Q: The target is bacterial holo-[acyl-carrier-protein] synthase: MLYTGTDIIEIRRIKAAEARWGEHFLNRIFTPAELSLCKDRFPSLAARFAAKEAVIKVLSLPKNQSYTEIETLNLPEGQPSVNLYGQARDKANILGIKHLSISLSHCREYAIAMVVAQD

The starting design is an antibody Fv: VH: EVQLLESGGGLVQPGGSLRLSCAASGFTFSDFAMSWVRQAPGKGLEWVSSISAKSGLTYYADSVKGRFTISRDNSKNTLYLQMNSLRAEDTAVYYCARGVLFSPYGKITSSVWGQGTTVTVSS VL: QAVLTQPASLSASPGASASLTCTLRSGYDVEDTAIYWYQQKPGSPPQYLLRYFDDDQKQQGSGVPSRFSGSKDASANAGILLISGLQSEDEADYYCMIKILAILVFGGGTKLTVL

Co-folded model of the target and the binder:
Amino acid sequence: MLYTGTDIIEIRRIKAAEARWGEHFLNRIFTPAELSLCKDRFPSLAARFAAKEAVIKVLSLPKNQSYTEIETLNLPEGQPSVNLYGQARDKANILGIKHLSISLSHCREYAIAMVVAQD
Amino acid sequence: EVQLLESGGGLVQPGGSLRLSCAASGFTFSDFAMSWVRQAPGKGLEWVSSISAKSGLTYYADSVKGRFTISRDNSKNTLYLQMNSLRAEDTAVYYCARGVLFSPYGKITSSVWGQGTTVTVSS
Amino acid sequence: QAVLTQPASLSASPGASASLTCTLRSGYDVEDTAIYWYQQKPGSPPQYLLRYFDDDQKQQGSGVPSRFSGSKDASANAGILLISGLQSEDEADYYCMIKILAILVFGGGTKLTVL
Repeated sequence: MLYTGTDIIEIRRIKAAEARWGEHFLNRIFTPAELSLCKDRFPSLAARFAAKEAVIKVLSLPKNQSYTEIETLNLPEGQPSVNLYGQARDKANILGIKHLSISLSHCREYAIAMVVAQD
Repeated sequence: EVQLLESGGGLVQPGGSLRLSCAASGFTFSDFAMSWVRQAPGKGLEWVSSISAKSGLTYYADSVKGRFTISRDNSKNTLYLQMNSLRAEDTAVYYCARGVLFSPYGKITSSVWGQGTTVTVSS
Repeated sequence: QAVLTQPASLSASPGASASLTCTLRSGYDVEDTAIYWYQQKPGSPPQYLLRYFDDDQKQQGSGVPSRFSGSKDASANAGILLISGLQSEDEADYYCMIKILAILVFGGGTKLTVL
């Protein structure tokens, strides 16, 4: 069975949240590894925010889900890969999810993530 | 009392090196991003480099990339700037600056700057 | 093209108000940006005045009088520092700054003269 989740976000919303809330926003949403990977590239940060939202939809996670438990980094070949921790990982195990695949894209104004889970 | 004290400035020939230090006190140093900002004589403020609260994320102005290295030692509450291959245009007062921190209980509003240390690059 | 543009100088009378502008380059939206303001007197380091994002996210620097306030003019894509009740000690250079993650971008500064 395949399960899909998608999220799209305006990159400016990520810029504004960072400008408004500073490191409080960044540290609540992104892991240190995601921040190191993305550095000053807001489209990359926005895509990983969309990835967290898409995973939350795919796994039916609660609205108060910790975003740092859903981490999108790169494989050595450059493809995005999702790591799950804590409650997000436990939920994937309960659902019997064996594979979780992700694709990211962005343009000037928007970033999108698509997640495919397979039991 | 929050205080930042820069040291290590001086006169150096082009191509030389200096290491600047910024001693921090009066706050939890490891919680704050830190920056170096310089000001050439009669000129405006120019950002040089920043380091995140968690050491390992560093940022550099294009004018200093590859020549300067920012670092921090949280156990000594000290920020560093290693400056190599110095040029006449690096002549400036170098300020240590503390970034703004937003905490779960409220917002910490103050940006704090040291008194600066003078670097002169001249034959 | 500079990211932040400030007029080089501004003059105002004691007791009047001064409105200092900090205009962002095309590609930046002032509504998504926190504007930081600094004062510098000759021979001294810069002093933090305030930060303004919106009325819910603003901070006054420690010891900075309430006659210093920040705002924005969205139609001009600009941050605004308002200094009311000008005093002779307000004569100084004023810098705006924006922060893009840990990268700081300064304006060129405005020299305020109080005549």

How does it sit on the target?

A: All structures and binding effects here are computed, not measured, and may be mistaken. Numbering runs sequentially along each chain.

Light-chain CDR-L1 and CDR-L2 lie along a target helix bearing Arg12 and Arg20, while CDR-L3 reaches a patch around target Phe42. Heavy-chain CDR-H2 meets target Leu35 and Ser36, and CDR-H3 rests against target Trp21.

Q: What does light-chain Asp32→Val do in CDR-L1?

A: It gives a predicted gain and becomes the current lead. Aspartate touches target Arg12 and Ala16, forming a salt bridge with the arginine. Valine gives up the bridge but keeps both neighbours and adds target Lys15. A nonpolar group probably suits the alanine and the hydrocarbon stems of these basic residues.

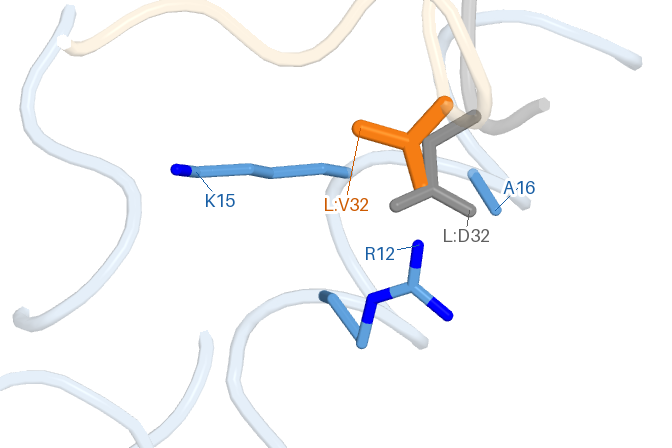
Light-chain Asp32→Val, with the old side chain gray, the new one orange, and target Arg12, Lys15 and Ala16 blue. Dashes in these pictures mark polar contacts in a single prediction; the text follows the consensus of the predictions, so the two can differ.

Q: And heavy-chain Phe102→Tyr, in CDR-H3?

A: It is predicted to be neutral, so phenylalanine stays. Either ring lies against target Arg20, Trp21 and Gly22. Heavy-chain Tyr59 picks up a contact with target Lys39, without evident benefit.

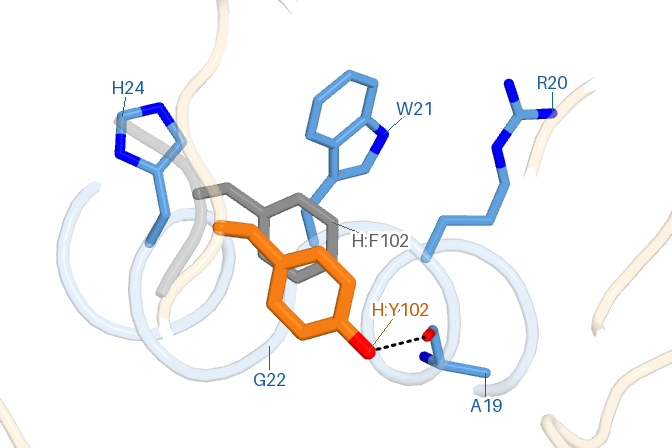
Heavy-chain Phe102→Tyr beside target Arg20, Trp21 and Gly22.

Q: How does light-chain Asp29→Arg fare in CDR-L1?

A: It brings a large predicted loss. Aspartate forms a salt bridge with target Arg12, whereas the arginine design cannot be placed reliably on the target. Replacing attraction with repulsion is the likely cause.

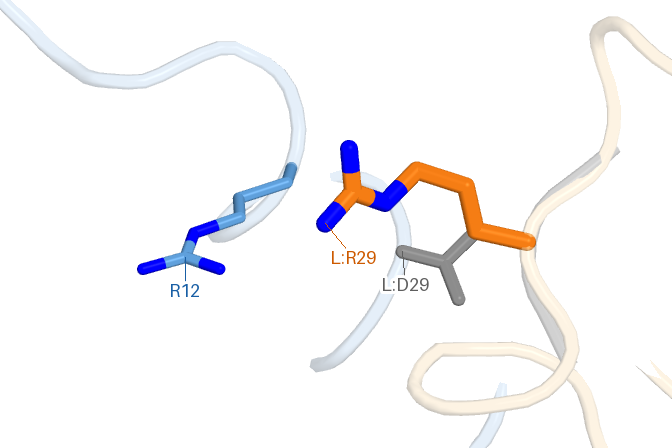
Light-chain Asp29→Arg with target Arg12.

Q: What about light-chain Val32→Glu?

A: This design is predicted to bind more weakly than the current lead. Glutamate restores the salt bridge to target Arg12 but loses target Lys15. Elsewhere, contacts with target Ala16, Arg20 and Leu45 drop away, while one with Phe42 appears. Both acids trail valine, suggesting that nonpolar packing matters more here than charge pairing.

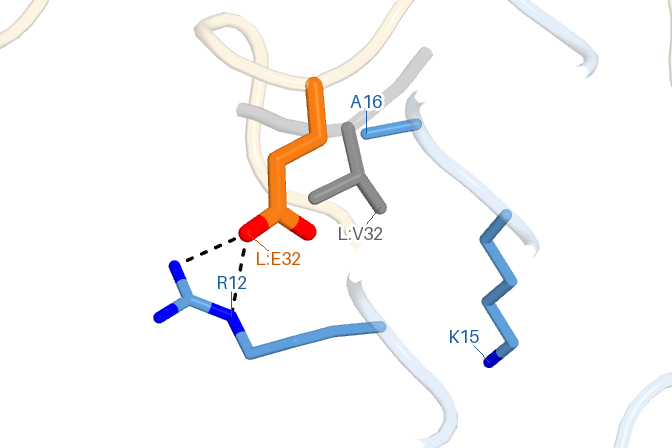
Light-chain Val32→Glu beside target Arg12, Lys15 and Ala16.

Q: What happens with light-chain Leu101→Trp, in CDR-L3?

A: It is predicted to be strongly deleterious. Leucine nestles among target Glu18, Leu26, Asp40, Phe42 and Leu45. Tryptophan leaves Glu18 and reaches target Leu35 and Lys39, while heavy-chain Leu57 loses its own contact with Leu35. The bulky ring may disturb the neighbouring loop's fit.

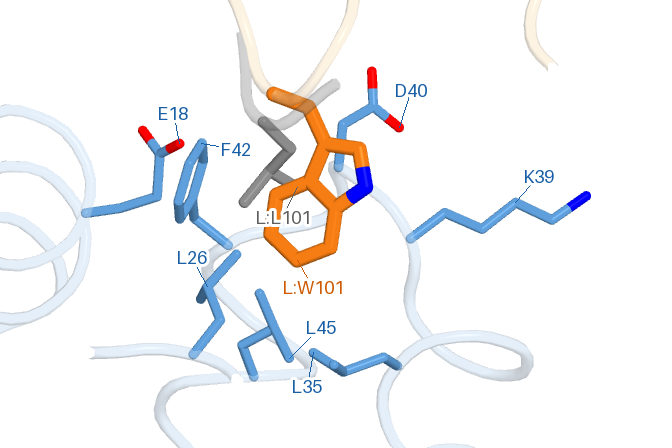
Light-chain Leu101→Trp among target Glu18, Leu26, Leu35, Lys39, Asp40, Phe42 and Leu45.

Q: And heavy-chain Leu57→Phe, in CDR-H2?

A: The result is a predicted loss. Leucine lies against target Leu35 and Ser36; phenylalanine keeps Ser36 but trades Leu35 for Pro32. Light-chain Arg51 also loses its hydrogen bond to the target's Arg20 backbone. Shape seems to matter as well as hydrophobicity.

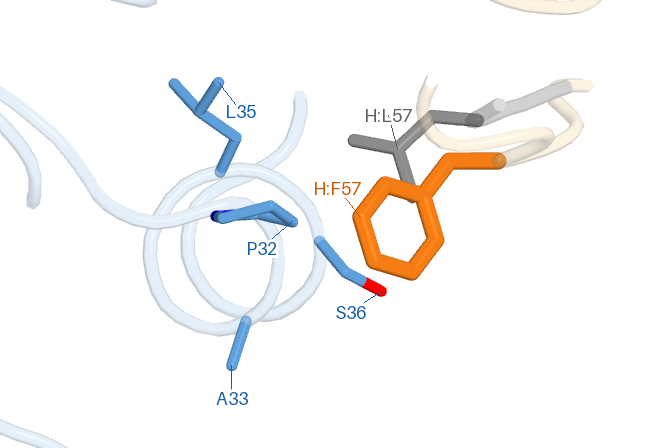
Heavy-chain Leu57→Phe near target Pro32, Leu35 and Ser36.

Q: What does light-chain Glu31→Arg do in CDR-L1?

A: It is predicted to be deleterious. Glutamate only grazes target Arg12, but arginine puts a positive charge close to it. Repulsion can plausibly penalize even a position that makes little contact.

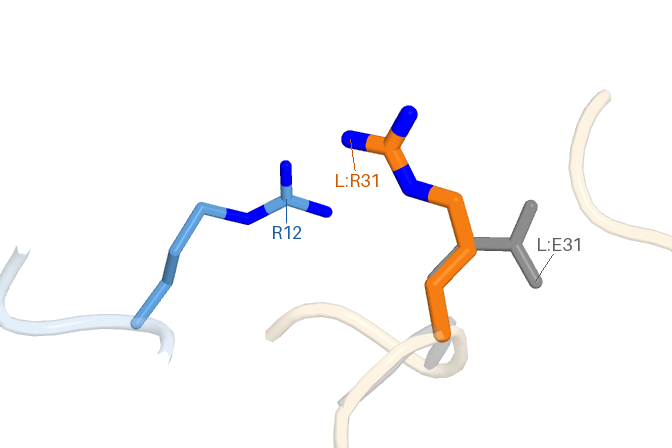
Light-chain Glu31→Arg near target Arg12.

Q: How about light-chain Arg51→Phe, in the framework?

A: That design is predicted to bind more weakly. Arginine donates hydrogen bonds to the backbone of target Ala19 and Arg20. Phenylalanine's ring cannot do this and finds no lasting contact, which probably explains the loss.

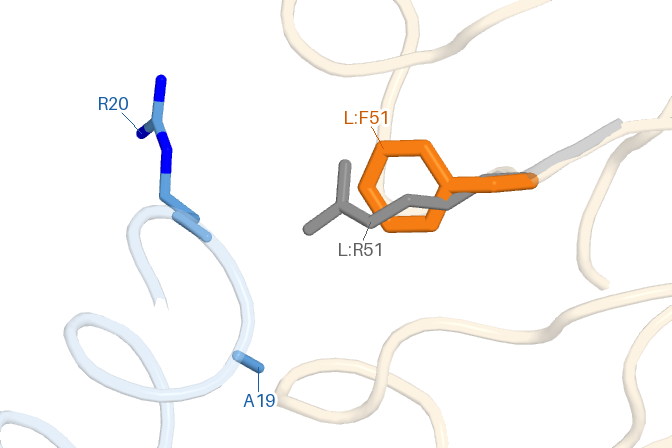
Light-chain Arg51→Phe with target Ala19 and Arg20.

Q: What comes of light-chain Leu101→Gln?

A: There is a large predicted loss, and no dependable bound arrangement emerges. Leucine's neighbours include target Leu26, Phe42 and Leu45, so a polar amide presumably sheds water there for little return.

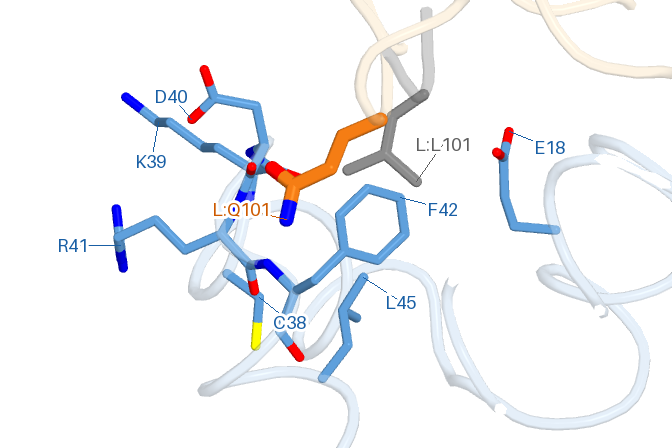
Light-chain Leu101→Gln, overlaid on the earlier design's pose, with target Glu18, Asp40, Phe42 and Leu45.

Q: And light-chain Gln57→Lys, in CDR-L2?

A: Predicted binding is essentially unchanged, so the current lead keeps glutamine. Both side chains touch target Arg20 and Trp21. Light-chain Arg51 loses its hydrogen bond to the target's Arg20 backbone, apparently at little net cost.

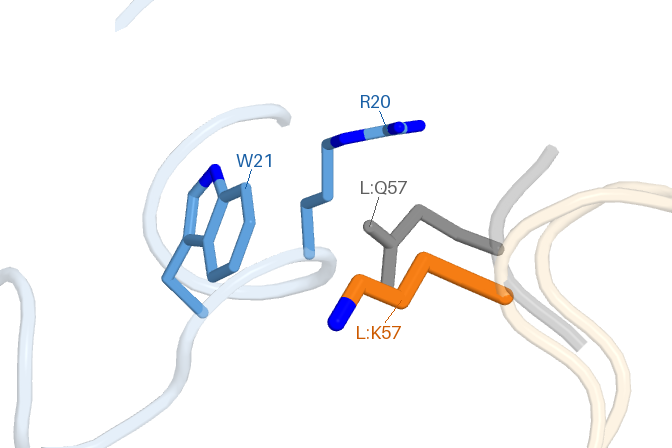
Light-chain Gln57→Lys beside target Arg20 and Trp21.

Q: What does heavy-chain Ser55→Val do in CDR-H2?

A: It is predicted to be beneficial and joins light-chain Val32 in the current lead. Serine merely brushes target Pro32 and Leu35, whereas valine settles against Pro32. Its methyl groups likely complement the nonpolar proline ring.

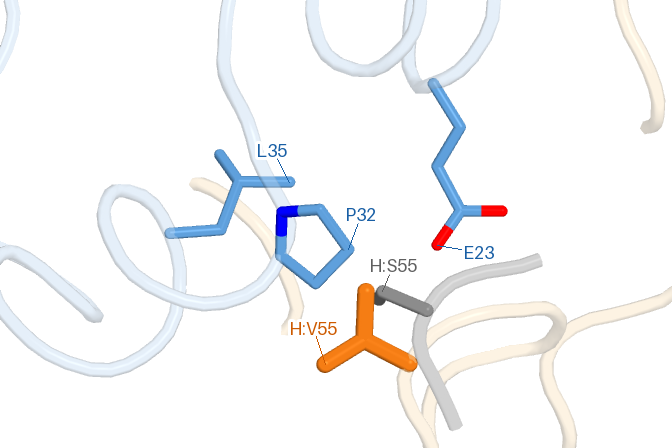
Heavy-chain Ser55→Val near target Glu23, Pro32 and Leu35.

Q: How does heavy-chain Phe102→Val fare?

A: This design is predicted to bind more tightly and becomes the current lead. Phenylalanine spans target Arg20, Trp21 and Gly22, while valine retains just Trp21. The contacts alone do not explain the gain, though an aromatic ring appears unnecessary here.

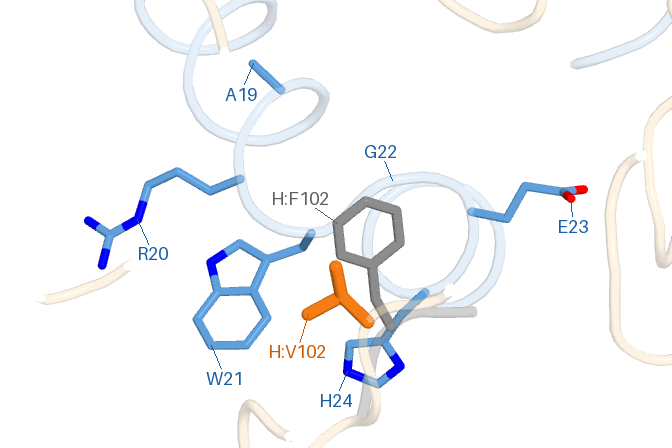
Heavy-chain Phe102→Val beside target Arg20, Trp21 and Gly22.

Q: What about heavy-chain Pro104→Gln, in CDR-H3?

A: The substitution is predicted to be neutral, and proline stays. Both residues lean against target His24, suggesting that this contact tolerates quite different side chains.

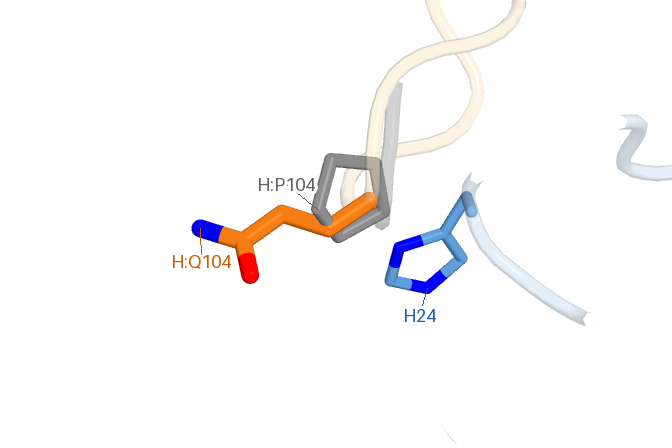
Heavy-chain Pro104→Gln with target His24.

Q: And heavy-chain Leu57→Gln?

A: The design is predicted to bind far more weakly. Leucine's packing against target Leu35 and Ser36 dwindles to a glancing touch on Ser36. Phenylalanine also loses Leu35, so that hydrophobic pairing seems important.

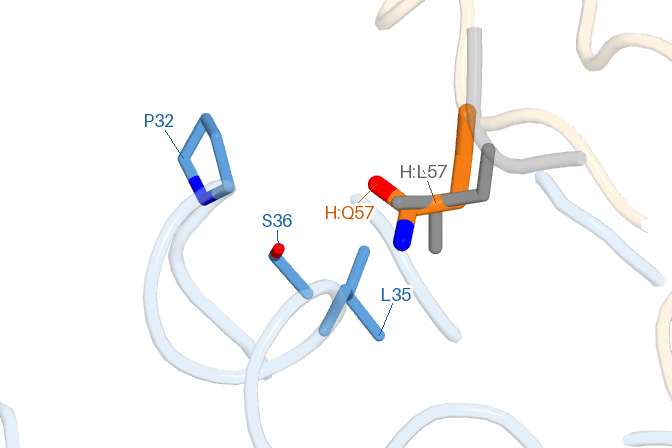
Heavy-chain Leu57→Gln near target Pro32, Leu35 and Ser36.

Q: What happens with heavy-chain Ser52→Thr, in CDR-H2?

A: It yields a predicted gain and is carried forward. Serine hardly reaches target Glu23, while threonine rests against it. The extra methyl group may fill a small gap without sacrificing the hydroxyl.

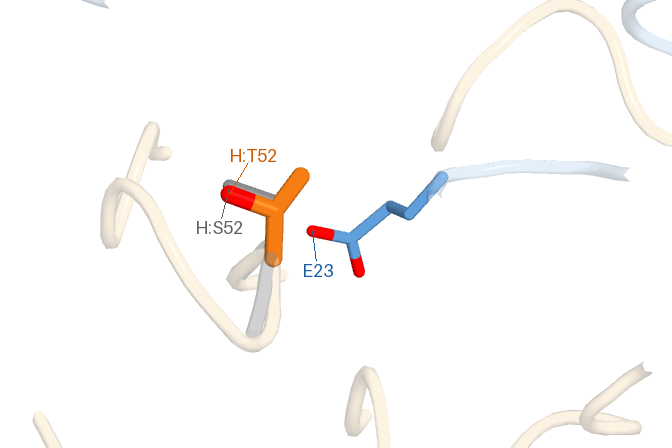
Heavy-chain Ser52→Thr beside target Glu23.

Q: Which design ranks highest overall?

A: The one combining light-chain Asp32→Val with heavy-chain Ser52→Thr, Ser55→Val and Phe102→Val. It is predicted to bind far more tightly than the start, and its interface is modelled with confidence.

Its sequence is: VH: EVQLLESGGGLVQPGGSLRLSCAASGFTFSDFAMSWVRQAPGKGLEWVSSITAKVGLTYYADSVKGRFTISRDNSKNTLYLQMNSLRAEDTAVYYCARGVLVSPYGKITSSVWGQGTTVTVSS VL: QAVLTQPASLSASPGASASLTCTLRSGYDVEVTAIYWYQQKPGSPPQYLLRYFDDDQKQQGSGVPSRFSGSKDASANAGILLISGLQSEDEADYYCMIKILAILVFGGGTKLTVL

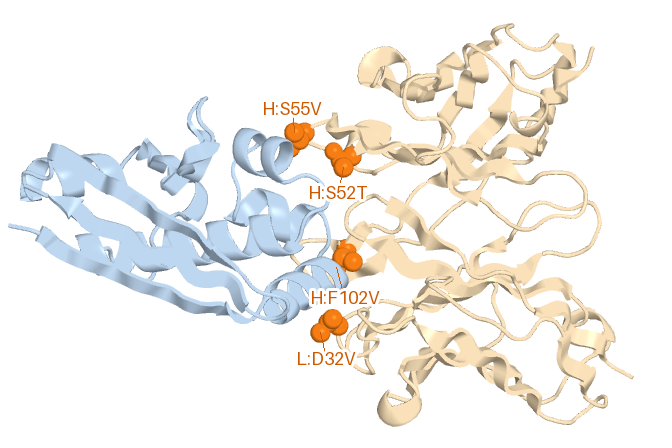
The final complex, with the target pale blue, the binder pale orange, and side chains that differ from the start as orange spheres.

Q: So what does this target want from a binder?

A: The predictions favor leucine at two anchors: light-chain 101, against target Leu26, Phe42 and Leu45, and heavy-chain 57, against target Leu35. Along the target's Arg12 helix, they favor light-chain Asp29 for its salt bridge, Val32 for packing and Arg51 for hydrogen bonds to the backbone. Compact, branched side chains suit the heavy chain, where Thr52, Val55 and Val102 meet target Glu23, Pro32 and Trp21 respectively.

The final model also pairs light-chain Asp54 and Lys99 with target Arg20 and Glu18, and hydrogen-bonds CDR-H2 to target Glu23 and Lys39, although no substitution isolates those interactions.

The predictions disfavor aromatic bulk or a polar amide at either leucine anchor, positive charge at light-chain 29 or 31, acids at light-chain 32, and phenylalanine in place of light-chain Arg51.